# Fitting an antibody Fv to ribosomal silencing factor RsfS

This site on RsfS, from Actinomycetota, posed a problem of mixed chemistry. Aromatic and aliphatic side chains lay among acids and arginines, so an antibody had to cover nonpolar surface without burying charges that had no partner.

Target sequence: MTETPMSEPESPKGGTGDPNTDLEASMAAAASAAAESKGALEIVVLDVSTTLGICDYFVIATATNMPMAKAITDEVERVLTENFERKPRSVEGATERRWTLMDYGDIVVHVFMSEDRDYYRIERLFADAPTLDWRSLVPTSD

Starting Fv: VH: QVQLKESGPGLVAPSQSLSITCTVSGFSLTDYFVNWVRQPPGKGLEWLGMIRTSGSTYYNSALKSRLSISKDNSKSQVFLKMNSLHTDDTARYYCARNEGPGMDYWGQGTTLTVSS VL: DIQMTQSPASLSASVGETVTITCRASGNIVNELAWYQQKQGKSPQLLVYYLFLLADGVPSRFSGSGSGTQYSLKINSLQPEDFGSYYCQHGGSHSSTFGGGTKLEIK

Predicted complex (target, then binder):
């Protein structure tokens, strides 16, 4: 699939393109699509680059049960390894999977159990952060 | 504008039951979870339990058999009940609102003394 | 349940010094860590939550860090108003545990 706005991305600042900026958005979108393919709900990608410095995006997804949370986590890891040659620097919370955090440095993937998403309220912490339209960055078959 | 205020009996005899009410304002109990925490004199904080927006409750496993938390959303009140009191239950009792894993607003606390 | 072991139990330091208070969790925890300050006779006040985020109005001389089972609160350039007790907390979605506390005395 050829590129959309991402093949010649607009520079985030200064009028020049930055392949690393495009790469992080593409990784976040791929992680989101991977999560969706395993049934994840309420998928949101937040642009946290101005708030957190070295981390550009949070991918936030919801699982309704522990096997689904594992399937989402495994698929995200598979997709980012195979398509971007990236492995997480750490994966936390995998034992109980109520909040699983996959830290890639420049993006962080959060998988919450549905009953606990309101407890963590992570979107509210970054209510001013723009959302990324991740679906627009995922190639379609048609 | 967010406030929590505990009210309780002050002094209770051993083997009796405690009831403490947390009255909240500035937020809705359908939007936020509320915790109970106690602090014996000169000692640290001990989490007792929480009640979720749904009404589901979770308790400190060491105290679970003696604790009950409930709420009335329409009255903006959360209730703590503790049975079979003993002198070690003497403490200041707080209610506190969650902001994620942190408790961002606390009541002033109410002191319970368990003494014959 | 996760157990939180906080150290030291008490600490004396001078104004202008930097101090570090630590907590060890009995198992890996996600960024479900908070720190509180409690001045004598007052309710606890949230300092740090989500491991490293400062609560509103908390000076930047406070910082939280850690991973896995080891967590720290650092206070740079101590001020007289920083004395009091400090507590870490694991704030799990189904249970919570406080550390034993650290009493910080300023000389």
């Amino acid at each position: 699939m050829t590129e959309t706005p991402m093949s010649e991305p607009e520079s985030p600042k200064g009028g020049t393109g930055d392949p690393n900026t495009d790469l992080e958005a593409s990784m976040a979108a791929a992680a989101s699509a991977a999560a969706e393919s395993k049934g994840a709900l309420e998928i949101v990608v937040l642009d946290v680059s101005t708030t957190l410095g070295i981390c550009d995006y949070f991918v936030i997804a919801t699982a309704t049960n522990m096997p689904m949370a594992k399937a989402i986590t495994d698929e995200v890891e598979r997709v980012l390894t195979e398509n971007f040659e990236r492995k997480p620097r750490s994966v936390e919370g995998a034992t109980e999977r109520r909040w699983t955090l996959m830290d890639y440095g420049d993006i962080v993937v959060h998988v919450f159990m549905s009953e606990d998403r309101d407890y963590y309220r992570i979107e509210r912490l970054f209510a001013d952060a723009p959302t990324l339209d991740w679906r627009s960055l995922v190639p379609t078959s048609d | 504008q967010v406030q929590l205020k505990e009210s309780g009996p002050g002094l209770v005899a051993p083997s009796q039951s405690l009831s403490i009410t947390c009255t909240v304002s500035g937020f809705s109990l359908t939007d936020y979870f509320v915790n109970w925490v106690r602090q014996p004199p000169g000692k640290g904080l001990e989490w007792l339990g929480m009640i979720r927006t749904s009404g589901s409750t979770y308790y400190n496993s060491a105290l679970k058999s003696r604790l009950s938390i409930s709420k009335d959303n329409s009255k903006s009140q959360v209730f703590l009940k503790m049975n079979s009191l003993h002198t070690d239950d003497t403490a200041r009792y707080y209610c506190a609102r969650n902001e994620g894993p942190g408790m961002d607003y606390w009541g002033q606390g109410t002191t319970l003394t368990v003494s014959s | 349940d996760i157990q939180m072991t906080q150290s030291p139990a008490s600490l004396s330091a001078s104004v202008g010094e930097t101090v570090t208070i630590t907590c060890r969790a009995s198992g890996n925890i996600v960024n479900e860590l908070a720190w509180y300050q409690q001045k004598q006779g007052k309710s606890p006040q949230l300092l740090v939550y989500y491991l490293f985020l400062l609560a509103d109005g908390v000076p930047s001389r406070f910082s939280g860090s850690g991973s896995g089972t080891q967590y720290s609160l650092k206070i740079n350039s101590l001020q007289p108003e920083d004395f009091g007790s400090y507590y870490c907390q694991h704030g799990g979605s189904h249970s919570s545990t406080f550390g034993g506390g650290t009493k910080l005395e300023i000389k």

Residues are numbered sequentially along each chain. All structures and effects on binding were computed, and none was tested by experiment. Each variant was compared with the parent, the best design up to that point.

## Light-chain G91L

Light-chain G91, in CDR-L3, hydrogen-bonded through its backbone to target Y119. In the model, leucine appeared to leave the Fv far worse at binding, and the parent was kept. The variant could not be placed reliably on the target, perhaps because this close backbone approach left no room for a bulky side chain.

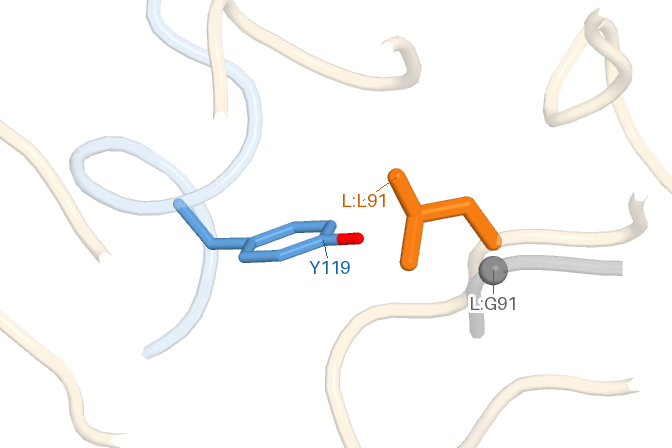
Light-chain G91L beside target Y119, with the old side chain gray, the new one orange and target residues blue. Here and below, any dashes link polar atoms that lie close in one sampled model; the description keeps to bonds found in a majority of the models.

## Heavy-chain P101R and light-chain S93G

Heavy-chain P101, in CDR-H3, grazed target Y119. Light-chain S93 hydrogen-bonded to target D116 and lay against Y119 and Y120. Predicted affinity fell sharply, and both replacements were discarded. No dependable complex emerged. Either the lost serine hydroxyl or the bulky arginine could have been responsible.

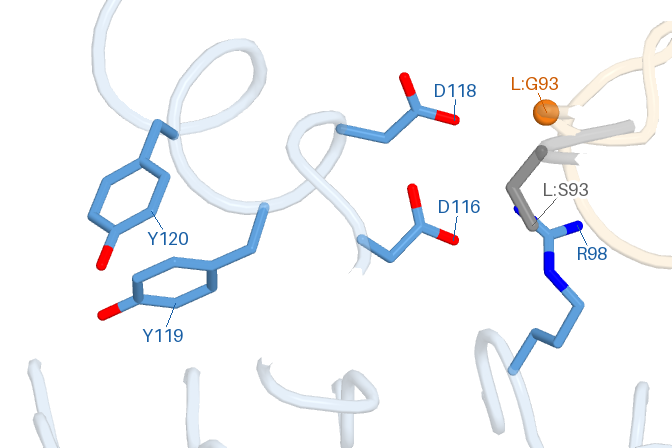
Light-chain S93G with target R98, D116, D118, Y119 and Y120.

## Light-chain N31R

Light-chain N31, in CDR-L1, rested against target W99. Arginine seemed to raise predicted affinity, and this variant became the parent. The longer side chain kept the W99 contact, reached target L101 and formed a salt bridge with D103. Arginine probably suited this strand surface because its methylene groups covered nonpolar residues while its charged tip met an acid.

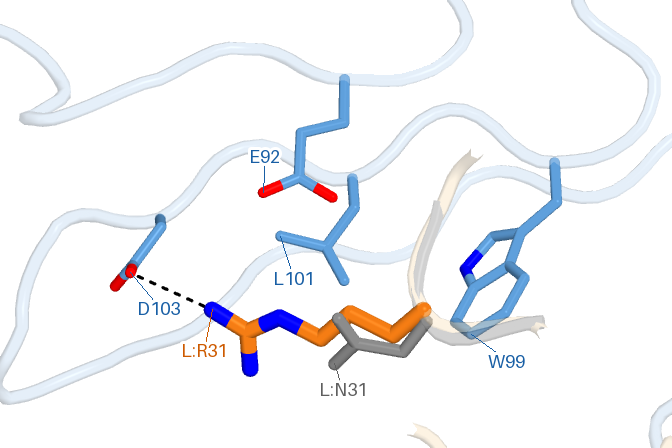
Light-chain N31R with target E92, W99, L101 and D103.

## Light-chain V30T and G92V

Light-chain V30 contacted target E92, W99 and L101, while the light-chain G92 backbone hydrogen-bonded to target Y119. The modeled variant bound less well and was set aside. Threonine kept valine's contacts and added hydrogen bonds to the backbone of target G93 and W99. V92, however, lost the bond to Y119, and light-chain S93 left target Y120. Disturbing CDR-L3 may have outweighed the new bonds.

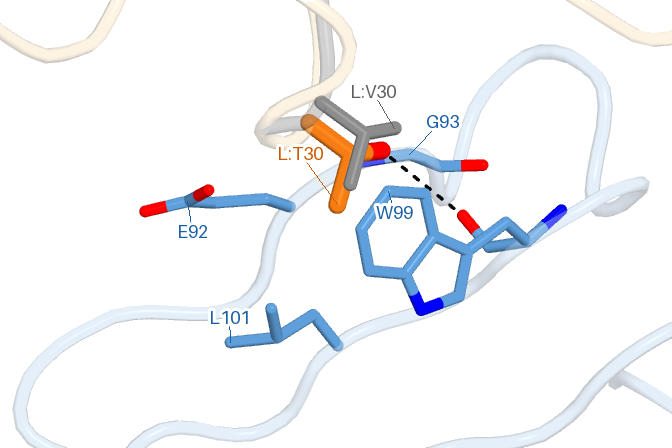
Light-chain V30T with target E92, G93, W99 and L101.

## Heavy-chain D31T and light-chain Y50K

Heavy-chain D31 bonded through its backbone to target R121. Light-chain Y50, in CDR-L2, lay against target W99 and L125 and hydrogen-bonded to the Y120 backbone. Computed affinity was reduced, so the parent stood. Both hydrogen bonds survived, and lysine touched target I122 and L125, but light-chain positions 50 and 31 both lost W99. An aromatic ring probably covered this nonpolar patch better.

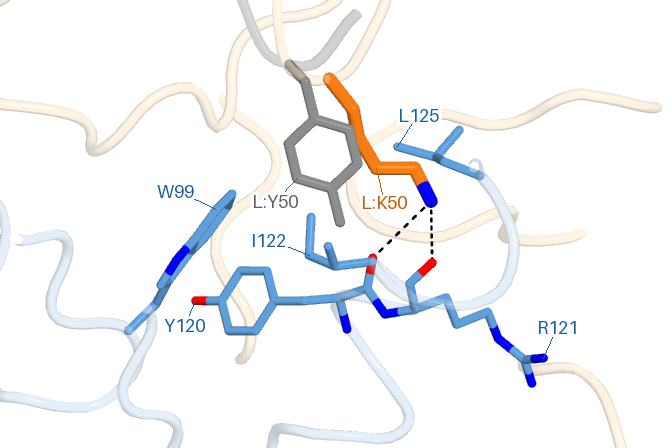
Light-chain Y50K with target W99, Y120, R121, I122 and L125.

## Heavy-chain F33D and light-chain Y49H

Heavy-chain F33, in CDR-H1, contacted target D118 and Y119, and the light-chain framework residue Y49 contacted target L125. The pair appeared to leave predicted affinity higher, and both were carried forward. The new residues only brushed Y119 and L125, respectively, but heavy-chain R52 settled against Y119 and heavy-chain E99 formed a salt bridge with target R121. Smaller side chains may have allowed this adjustment, though neither replacement could be credited separately.

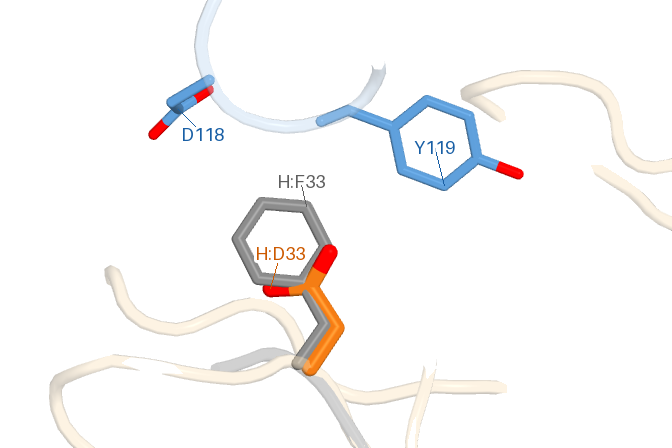
Heavy-chain F33D with target D118 and Y119.

## Heavy-chain R52K and light-chain H94F

Heavy-chain R52, in CDR-H2, formed a salt bridge with target D116, hydrogen-bonded to the E115 backbone and touched Y119. Light-chain H94 lay against target R98. In the model, this variant bound far worse and was dropped. Its position on the target was uncertain. Lysine preserved the charge but lacked arginine's flat, hydrogen-bonding guanidinium group, which may have mattered, as may the phenylalanine.

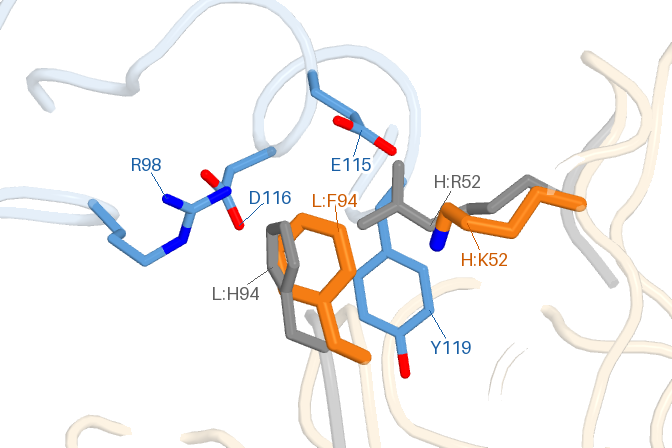
Light-chain H94F and heavy-chain R52K with target R98, E115, D116 and Y119.

## Heavy-chain R52T and light-chain F52P

Heavy-chain R52, with its links to target E115, D116 and Y119, was replaced together with light-chain F52, which had no persistent target contact. Predicted affinity was greatly reduced, and the parent remained. No reliable binding arrangement was found. Threonine could not supply the salt bridge, and proline may also have distorted CDR-L2.

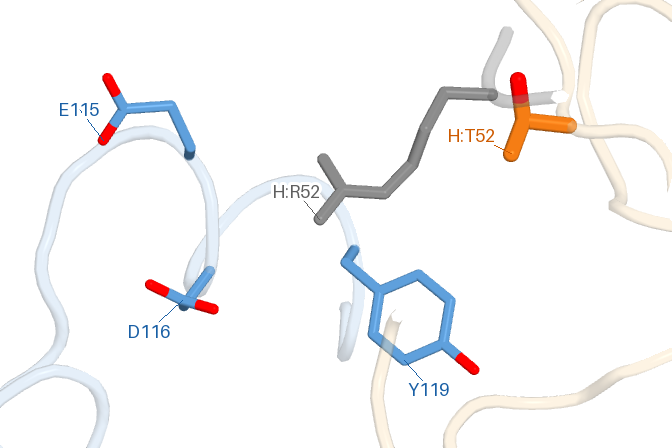
Heavy-chain R52T with target E115, D116 and Y119.

## Heavy-chain P101E and light-chain G92L

Heavy-chain P101 now rested on target Y119, to which the light-chain G92 backbone was hydrogen-bonded. The replacements seemed to leave modeled affinity much lower, and neither was retained. L92 kept the backbone bond, and E101 touched target Y120, but heavy-chain R52 lost its bonds to target E115 and D116. That loss, or placing a charge against an aromatic ring, may have been costly.

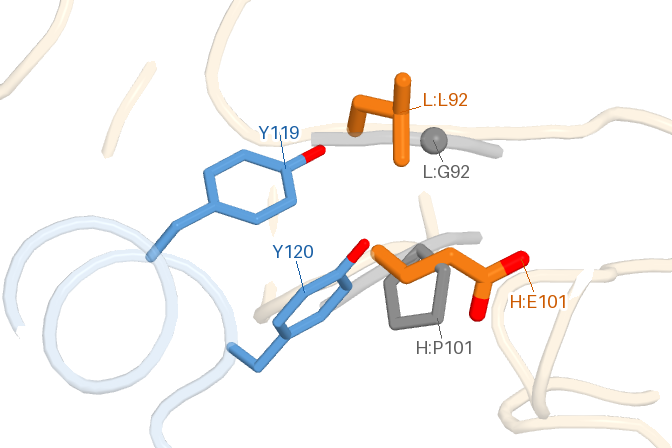
Heavy-chain P101E and light-chain G92L with target Y119 and Y120.

## Heavy-chain D33H

Heavy-chain D33 made only slight contact with target Y119. With histidine, the Fv was predicted to bind about as well, and the parent was kept. The ring lay against Y119 and hydrogen-bonded to the target D118 backbone. These gains were perhaps offset, since heavy-chain E99 lost its salt bridge with target R121 and light-chain E32 its hydrogen bond to target Y120.

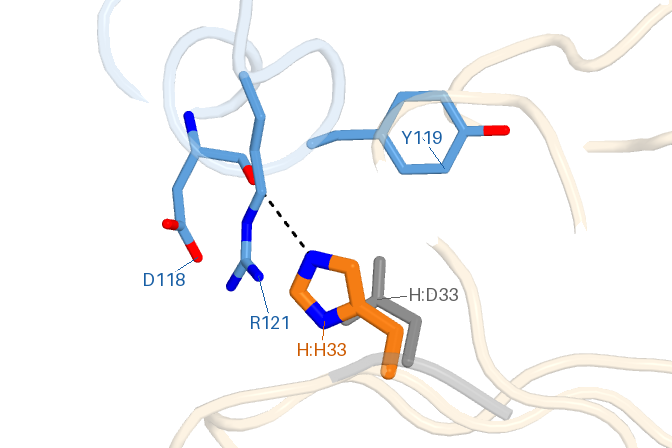
Heavy-chain D33H with target D118, Y119 and R121.

## Light-chain R31Y and G92W

Light-chain R31 by now paired with target E92 and D103 while covering W99 and L101. Light-chain G92 made its backbone bond to target Y119. Expected affinity dropped steeply, and the variant was discarded. The model gave no trustworthy complex. Tyrosine could not form the salt bridges, and tryptophan may have crowded CDR-L3.

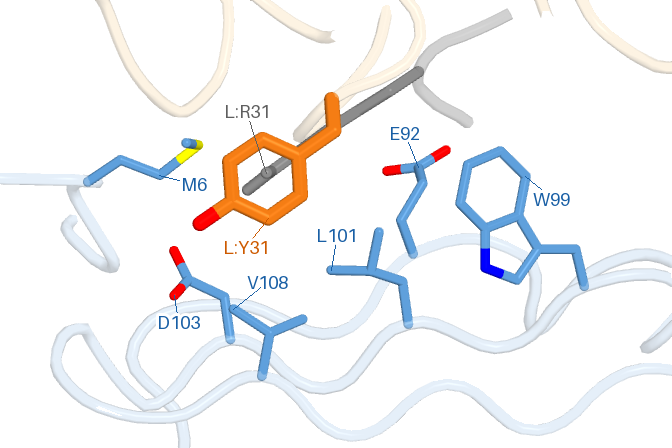
Light-chain R31Y with target E92, W99, L101, D103 and their neighbors.

## Light-chain V30G and S93K

Light-chain V30 touched target E92 and W99, while light-chain S93 hydrogen-bonded to target D116 beside Y119 and Y120. This pair appeared to lower predicted affinity and was not kept. Glycine made no lasting contact. Lysine formed a salt bridge with D116 but left Y120 and approached the positive target R98. Repulsion and lost packing plausibly outweighed the new ion pair.

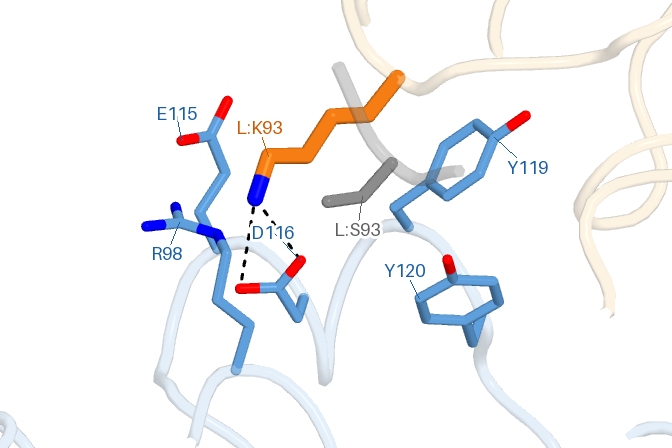
Light-chain S93K with target R98, E115, D116, Y119 and Y120.

## Light-chain L53Y and G92S

Light-chain L53, in CDR-L2, contacted target L125, and the light-chain G92 backbone bonded to target Y119. In the model, the variant bound less well, so the parent stood. Both interactions persisted, leaving no clear local explanation. Elsewhere, salt bridges from heavy-chain R52 to target D116 and heavy-chain E99 to target R121 were lost.

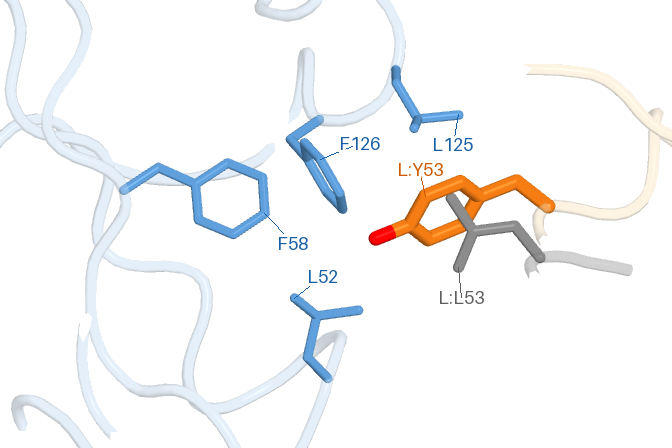
Light-chain L53Y with target L52, F58, L125 and F126.

## Heavy-chain G100D and light-chain L53F

Heavy-chain G100, in CDR-H3, skimmed target Y119, Y120 and R121, while light-chain L53 met target L125. Computed affinity was greatly reduced, and both replacements were dropped. The Fv could not be positioned with confidence. Aspartate may not have fitted where glycine passed so close, although phenylalanine could also have contributed.

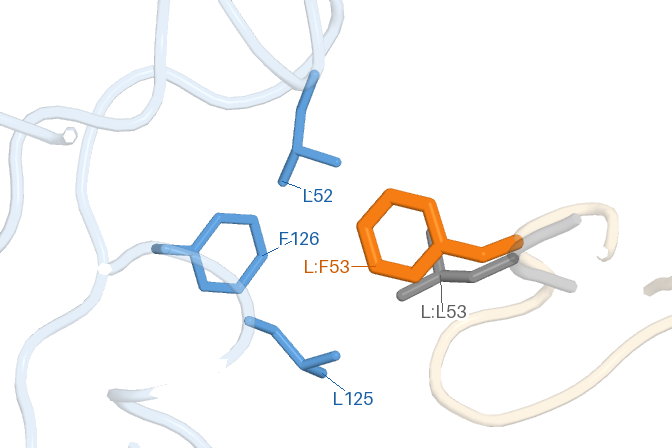
Light-chain L53F with target L52, L125 and F126.

## Heavy-chain D33H and light-chain E32A

Heavy-chain D33 grazed target Y119. Light-chain E32, in CDR-L1, lay against target W99 and Y120 and hydrogen-bonded to Y120. Together the replacements seemed to leave predicted affinity higher, and both were kept. The Fv shifted on the target. A32 touched Y120, H33 contacted the Y119 ring and bonded to its backbone, and heavy-chain R52 switched its salt bridge from target D116 to E115.

Because D33H alone had made little difference in the same parent, the comparison pointed to E32A, at least alongside histidine. Removing a carboxylate from between aromatic rings may have been worth more than its hydrogen bond.

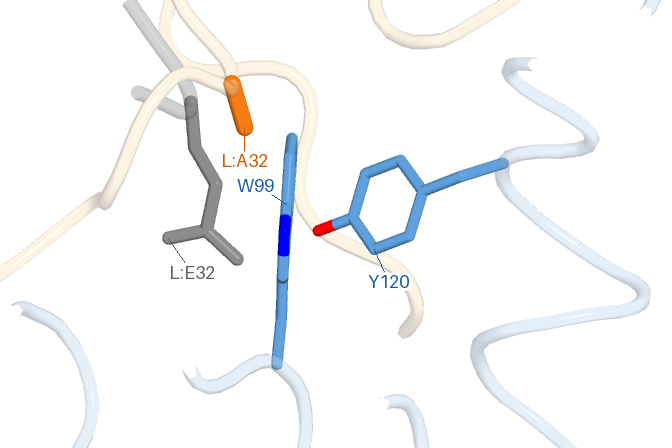
Light-chain E32A with target W99 and Y120.

## The resulting Fv

This last variant was the best overall, with a confidently modeled interface and far better predicted binding than the starting Fv. Its net replacements were heavy-chain F33H and light-chain N31R, E32A and Y49H.

Final Fv: VH: QVQLKESGPGLVAPSQSLSITCTVSGFSLTDYHVNWVRQPPGKGLEWLGMIRTSGSTYYNSALKSRLSISKDNSKSQVFLKMNSLHTDDTARYYCARNEGPGMDYWGQGTTLTVSS VL: DIQMTQSPASLSASVGETVTITCRASGNIVRALAWYQQKQGKSPQLLVHYLFLLADGVPSRFSGSGSGTQYSLKINSLQPEDFGSYYCQHGGSHSSTFGGGTKLEIK

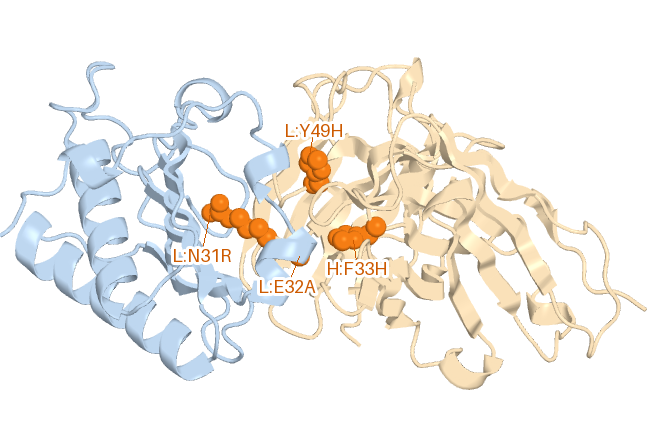
The final complex, with the target pale blue, the Fv pale orange and side chains that differ from the start shown as orange spheres.

## What the predictions favored

The interface centered on target Y119 and Y120. Around them, the predictions favored small residues: glycine at light-chain 91 and 92, serine at light-chain 93, alanine at light-chain 32, and glycine and proline at heavy-chain 100 and 101. Heavy-chain 33 accepted histidine or aspartate.

The nonpolar surface around target W99, L101 and L125 suited light-chain V30, Y50 and L53. Charged residues fared best with opposite partners: light-chain R31 with target D103, heavy-chain R52 with target E115 or D116, and heavy-chain E99 with target R121 or R124.

The predictions argued against bulk at the glycines, charges pressed against the aromatic rings without a partner, added positive charge near target R98, and loss of either antibody arginine. Apart from G91L, these cautions rested on paired replacements and were less certain for any single position.